# Nanobody substitutions against a Prevotella DUF3781 domain-containing protein

The target, a DUF3781 domain-containing protein from Prevotella: MIIEKLCYTELVYDRINRKLGLHLSPHEIESFVSEIIESTDDAHIQKRGKNYYVTNDAAHVRIRVNSFKYGVITVDII

The starting nanobody, numbered sequentially like the target: QVQLQESGGGLVQAGGSLRLSCTTSGLLRGILNVSWFRQAPGEEREFVGAIRLLRGSTDYADSVKGRFTISRDNAKNTFYLQMNSLKTEDTAVYYCAAGVGSRIRTPESYSYWGQGTQVTVSS

The predicted pose of the binder on its target:
């Protein structure tokens, strides 16, 4: 499962907060990312190049995860 | 930033009904849960109920289960708390809150809070 392999750098927490316009703690961000991935059907998880794109229309977000090390790259609002 | 504004509070007789509104402004994107809490003077904030936005499921405190219902109107960016069969012990300031934490009954799971609306239930 992608969730079990996820890793986070210190810089990504700040990036995600800036993208979402929120002030979440690292633990809250990890919970948010896990909830989005868990609630997203596999059909909406696409590998493009070096990254997985997890697209959740109900939450209006897309999460990018590096496919080699499963590092969370960013969260985009869609 | 998510901004929350409660309205609809007031004075109501026991056994009556009241509907509270929580109007959201700004970006709801990245928000997973919306909840209602209440606080009587000298007490801690008490969980009333929550709605999980991704699944639409609701959860309620035992003290209000069967009497209170949370609903959402996406067109108006508004969440509602319908309160039926009101009791004097329901008297409190009611707050709506929004957040992403998985523990939906805990105030620490919510990053944004409204200013509150007073509900007073008279006998």
């Amino acid at each position: 499962m992608i969730i079990e392999k996820l890793c986070y750098t210190e810089l990504v927490y700040d990036r995600i907060n800036r993208k979402l316009g929120l002030h979440l703690s690292p633990h809250e961000i990890e919970s948010f990312v896990s909830e989005i991935i868990e609630s997203t059907d596999d059909a909406h998880i696409q590998k493009r190049g070096k990254n997985y794109y997890v697209t959740n229309d109900a939450a209006h977000v897309r999460i990018r995860v590096n496919s080699f090390k499963y590092g969370v790259i960013t969260v985009d609002i869609i | 930033q998510v901004q929350l504004q409660e309205s609809g509070g007031g004075l109501v007789q026991a056994g009556g009904s009241l509907r509270l509104s929580c109007t959201t402004s700004g970006l709801l994107r990245g928000i997973l849960n919306v909840s209602w809490f209440r606080q009587a003077p000298g007490e801690e904030r008490e969980f009333v109920g929550a709605i999980r936005l991704l699944r639409g499921s609701t959860d309620y405190a035992d003290s209000v289960k069967g009497r209170f219902t949370i609903s959402r109107d996406n067109a108006k960016n508004t969440f509602y708390l319908q309160m039926n069969s009101l009791k004097t012990e329901d008297t409190a300031v009611y707050y709506c809150a929004a957040g992403v934490g998985s523990r939906i009954r805990t105030p620490e799971s919510y990053s944004y809070w409204g200013q509150g609306t007073q509900v007073t239930v008279s006998s």

All structures and binding effects here are computed predictions, not measurements.

## R29I and T106R

Q: Do R29I and T106R loosen the binder's predicted hold on the target?

A: No, the predicted hold becomes firmer. In CDR1, R29 rests against target I77, while I29 reaches both I77 and H60, and binder L27 also settles against H60. CDR3 position 106 makes no lasting contact either way. Added nonpolar contact may explain the gain, though neither substitution is isolated. Both enter the parent sequence.

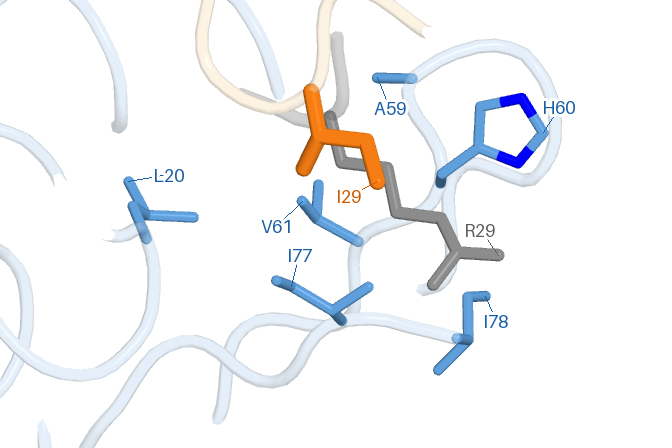
R29I near target H60 and I77, with the old side chain gray, the new one orange and target residues blue. The close-ups each come from a single predicted structure, whose polar contacts are dashed; the text goes by what most predictions agree on, which may be fewer bonds.

## L32K

Q: Does L32K sacrifice predicted binding strength?

A: Yes, a great deal. In CDR1, L32 lies against the target's helical F32 and E35. With lysine, no reliable binding pose emerges, probably because a charge suits the aromatic ring poorly.

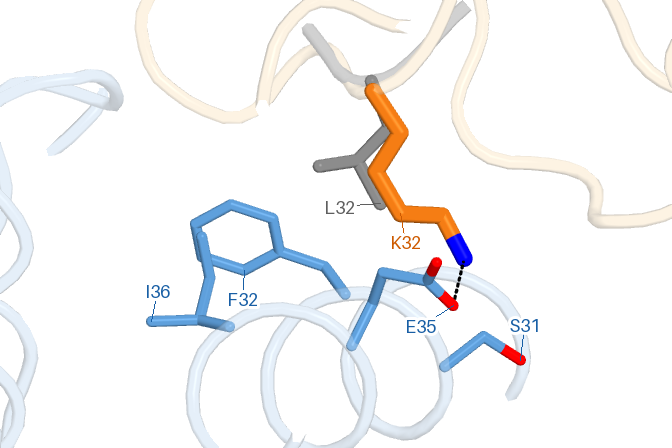
L32K beside target F32 and E35.

## I29T

Q: Is the I29T variant predicted to bind less or more avidly than the parent sequence?

A: Less avidly. Threonine keeps the contact with target I77 but loses H60, which may account for the drop in this pose.

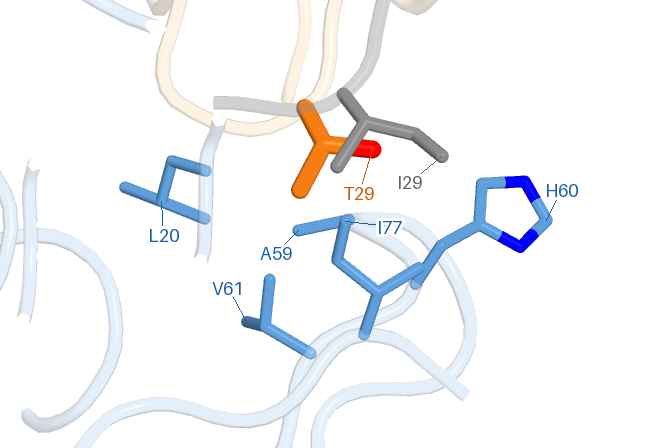
I29T near target H60 and I77.

## L32I and Y112F

Q: Do L32I and Y112F improve predicted recognition of the target?

A: No, predicted recognition worsens. I32 retains target F32 but loses E35, and CDR3 position 112, stripped of its hydroxyl, leaves target L22. The pose shifts: binder G30 gains a backbone hydrogen bond with target A59, while binder V100 loses target E28. Either substitution could be responsible.

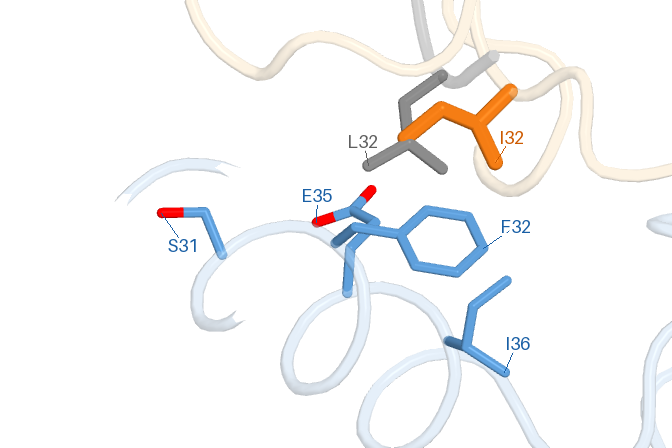
L32I beside target F32 and E35.

## L32E

Q: Does L32E reduce the binder's predicted hold?

A: Yes, sharply, and no dependable pose remains. Glutamate replaces leucine's contacts with a negative charge near target F32 and E35. Since lysine also fares badly, losing the nonpolar fit probably matters more than the charge's sign.

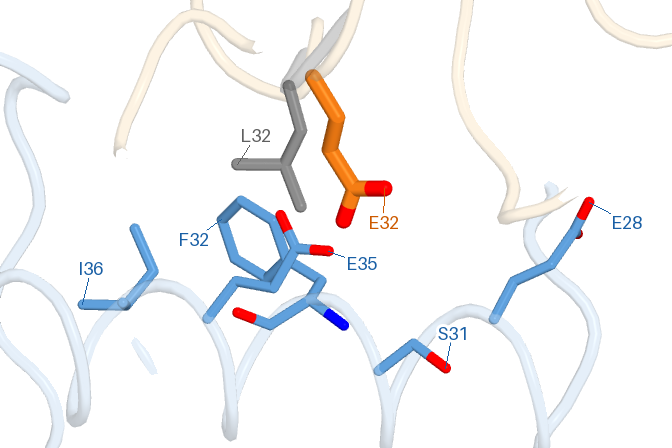
L32E among target E28, F32 and E35.

## I29S and V100A

Q: Do I29S and V100A cost predicted binding strength?

A: No, predicted strength improves greatly. S29 keeps target I77 but loses H60. In CDR3, V100 contacts target L24, E28 and F32, whereas A100 retains only L24.

The binder repositions, giving up its R55 salt bridge to target E35 and its Y112 contact with target L22. It gains hydrogen bonds from the G30 backbone to the target A59 backbone, and from the S102 backbone to target E28. Smaller side chains may let the loops approach closely enough for these bonds, though the credit cannot be divided. Both substitutions carry forward.

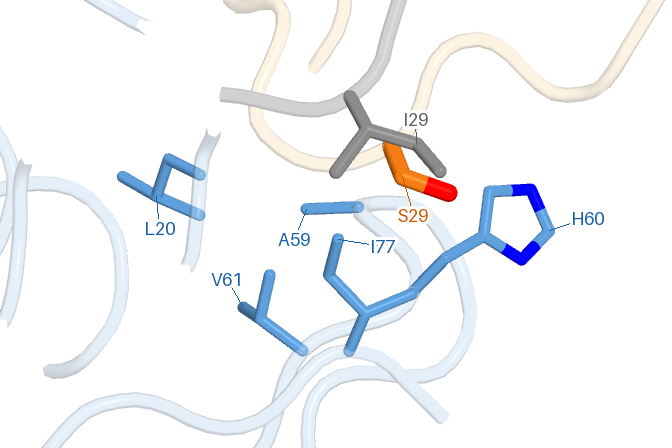
I29S near target A59, H60 and I77.

## R55L and Y112R

Q: With R55L and Y112R, is binding predicted to be less or more avid?

A: Far less avid, with no trustworthy pose. Leucine cannot form the salt bridge that R55, in CDR2, makes with target E38. Arginine puts a charge where Y112 grazes target G21 and L22. Either could hurt.

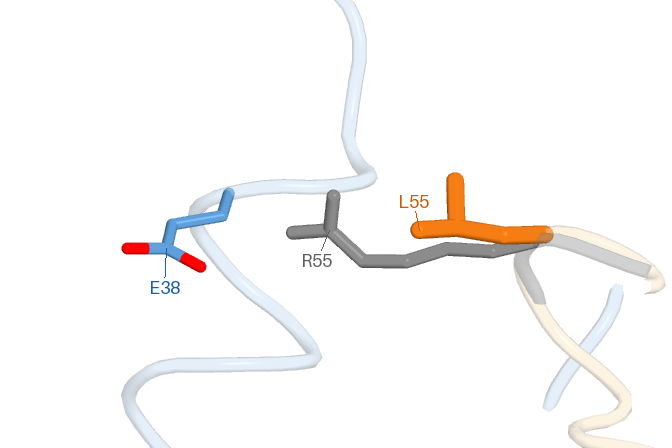
R55L near target E38, with the variant overlaid on the earlier design's pose.

## L32K and S102Y

Q: Do L32K and S102Y confer better predicted recognition?

A: No, it is predicted to be much worse, and the binder's placement becomes uncertain. Tyrosine adds bulk where the S102 backbone bonds to target E28. However, L32K again removes the leucine against target F32 and E35, and is already damaging alone, so this says little about tyrosine.

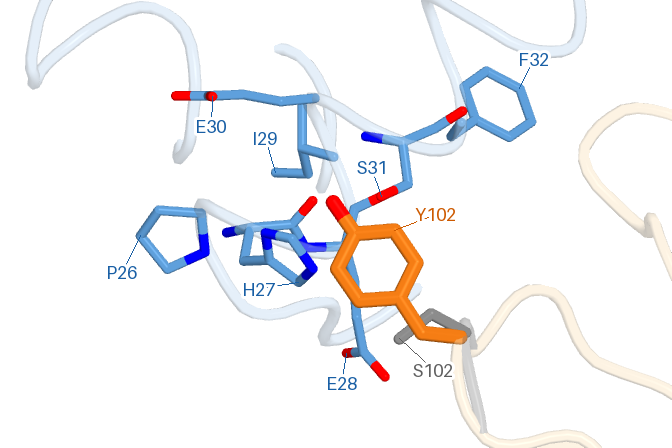
S102Y near target H27, E28 and S31, with the variant overlaid on the earlier design's pose.

## L54Q

Q: Does L54Q weaken the binder's predicted hold?

A: No, the predicted hold tightens. In CDR2, L54 sits against target E35, I36 and S39. Glutamine gives up I36, keeps the other two and hydrogen-bonds to target S39 and N56. Its amide seems to suit this polar patch, offering bonds that leucine's side chain cannot. Binder Y112 also regains target L22. Q54 joins the parent sequence.

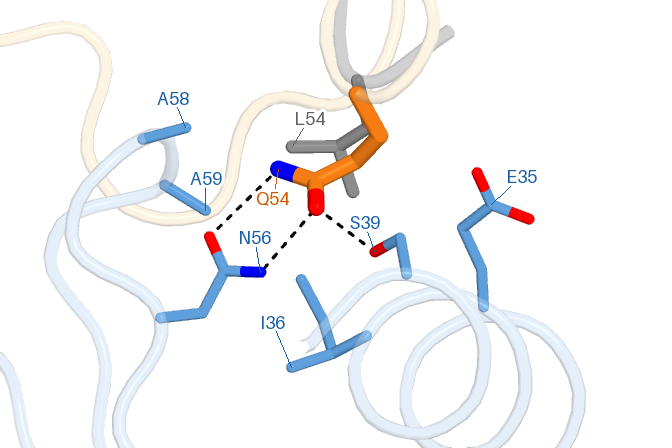
L54Q among target E35, I36, S39 and N56.

## R55H and G101D

Q: Do R55H and G101D sacrifice predicted strength?

A: Yes, heavily. R55 now only brushes target E35, E38 and S39, and histidine loses E38. In CDR3, G101 skims target L24 and E28, while aspartate skims H27 and E28, where like charges may repel.

The pose shifts and the binder's G30 and S102 backbone bonds disappear. New hydrogen bonds, from binder Q1 to target G21 and H23 and from binder S111 to target E28, apparently fail to compensate.

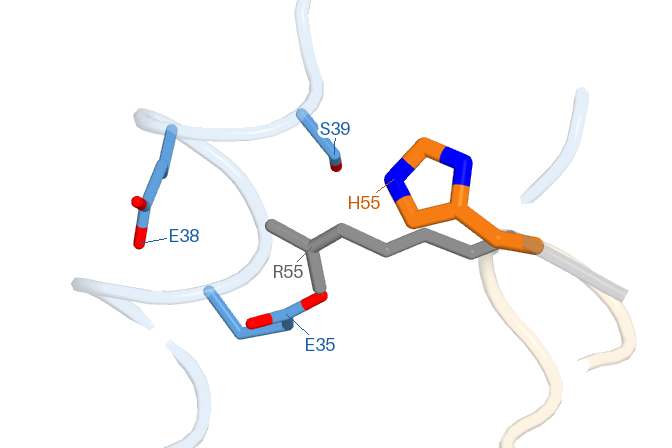
R55H near target E35, E38 and S39.

## R55K and G101Y

Q: Is the variant with R55K and G101Y expected to bind less or more avidly?

A: Much less avidly. K55 keeps the charge but has no consistent target contact. Y101 presses against target E28, and binder S102 loses its backbone bond to that residue. The ring may crowd this spot, but the lysine could also contribute.

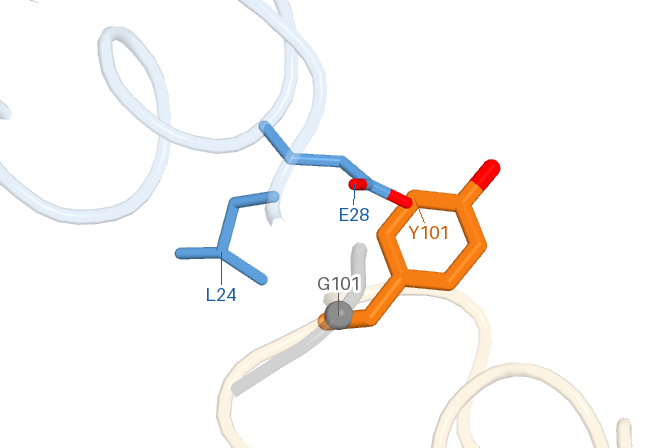
G101Y near target L24 and E28.

## L28V and L32E

Q: Do L28V and L32E improve predicted recognition?

A: No, predicted recognition falls steeply, with no credible pose. In CDR1, L28 only grazes target A59 and H60. L32E again puts a charge against target F32 and E35, which could explain the result whatever valine does.

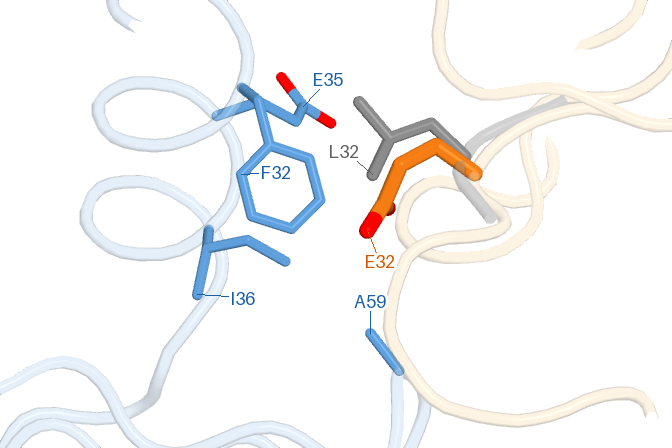
L32E near target F32 and E35, with the variant overlaid on the earlier design's pose.

## L27V

Q: Does L27V reduce the predicted hold?

A: No, the predicted hold is about the same. Both side chains rest on target H60, so a shorter nonpolar residue seems sufficient at this CDR1 position. The parent sequence keeps L27.

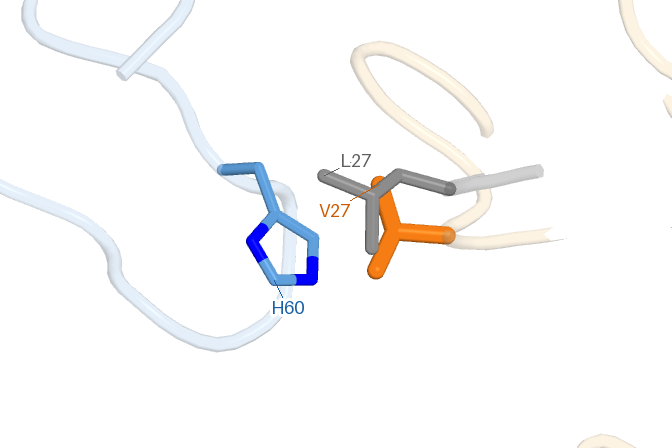
L27V beside target H60.

## L28I

Q: Does L28I give up predicted binding strength?

A: Yes, predicted strength drops. Both isomers make only glancing contact with target A59 and H60, so the contacts do not explain the loss.

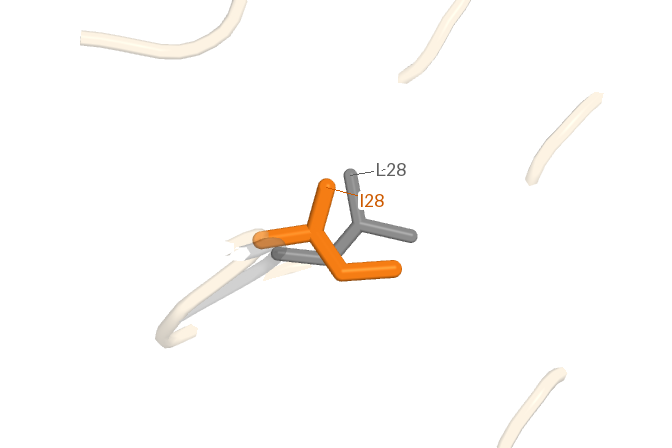
L28I, with no target residue close enough to be drawn.

## G30A

Q: Is G30A predicted to make binding less or more avid?

A: Far less avid. Alanine touches target L20 and F32, but glycine's backbone bond to target A59 is gone. The pose shifts, and binder L27 loses target H60, S29 loses I77, and Q54 loses its hydrogen bond to S39.

Binder Q1 gains bonds to target G21 and H23, and the binder's A100 backbone to target E28, without making up the loss. Even a methyl group seems too much for the original CDR1 fit.

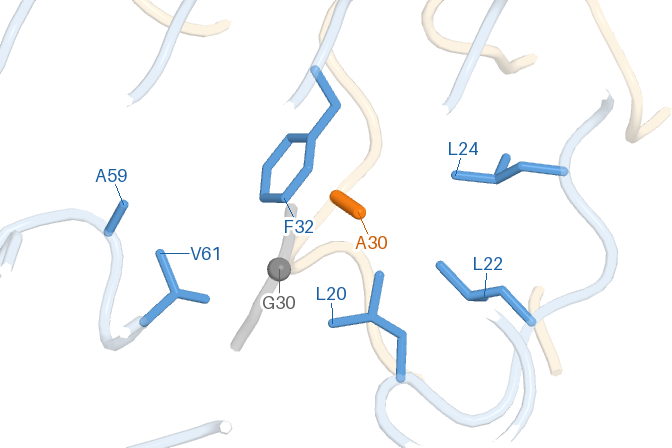
G30A among target L20, F32 and A59.

## L27I and S29P

Q: Do L27I and S29P confer improved predicted recognition?

A: No, predicted recognition is essentially unchanged. I27 still meets target H60 and P29 still meets target I77, suggesting that serine's hydroxyl is dispensable. The parent sequence stays.

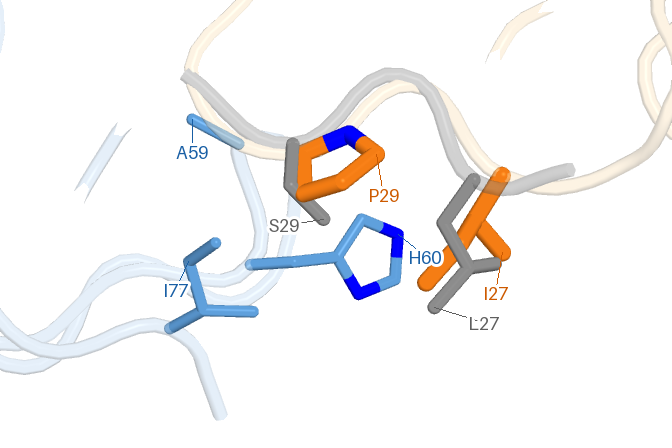
S29P and L27I near target H60 and I77.

## L27I and S109R

Q: Do L27I and S109R loosen the predicted hold?

A: Yes, the predicted hold is reduced. I27 retains target H60. In CDR3, S109 hardly reaches target E28, while arginine lies against it and forms a salt bridge. Since L27I is tolerated alongside S29P, arginine is the likelier cause, though the contacts do not show why.

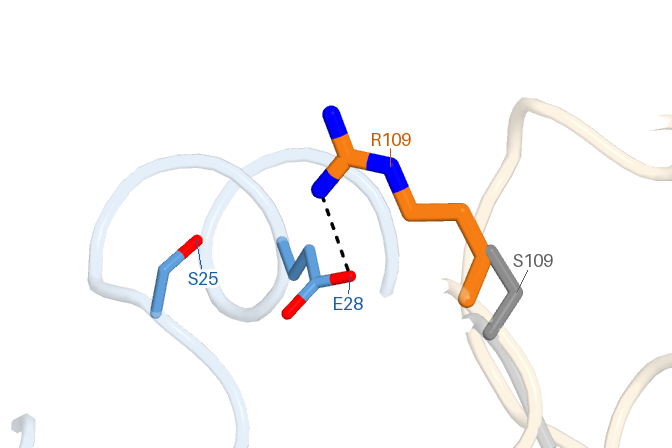
S109R near target S25 and E28.

## The final design

The best design carries R29S, L54Q, A100 in place of V100, and T106R: QVQLQESGGGLVQAGGSLRLSCTTSGLLSGILNVSWFRQAPGEEREFVGAIRLQRGSTDYADSVKGRFTISRDNAKNTFYLQMNSLKTEDTAVYYCAAGAGSRIRRPESYSYWGQGTQVTVSS

It is predicted to bind far better than the starting nanobody, with a confidently modeled interface.

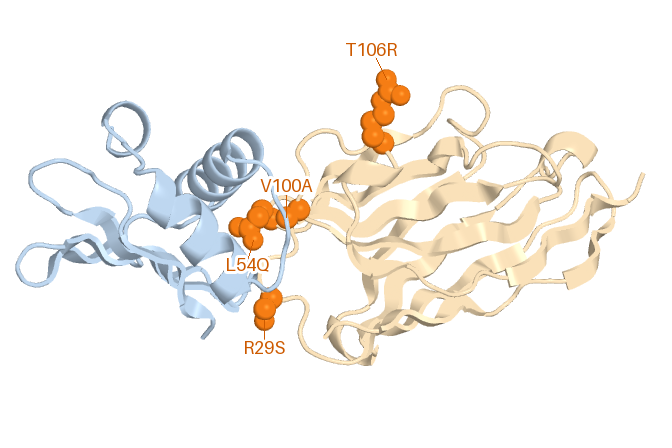
The final complex, with the target pale blue, the binder pale orange and side chains that differ from the start as orange spheres.

## What this target wants

In CDR1, the predictions favor leucine at 32 against target F32 and E35, and glycine at 30 for its backbone bond to target A59. Position 27 accepts leucine, valine or isoleucine against target H60, while 28 prefers leucine to isoleucine. With A100 present, serine or proline at 29 serves against target I77.

In CDR2, they favor glutamine at 54, bonding to target S39 and N56. Keeping R55 is prudent, although its replacements are only tested in pairs.

In CDR3, the favored arrangement has a small A100 against target L24, G101 beside the S102 backbone bond to target E28, and Y112 against target L22.

Above all, the predictions argue against a charge at binder position 32 and against even an alanine at 30. More tentatively, they discourage bulk or negative charge at 101 and arginine at 109, where an extra salt bridge brings no predicted benefit.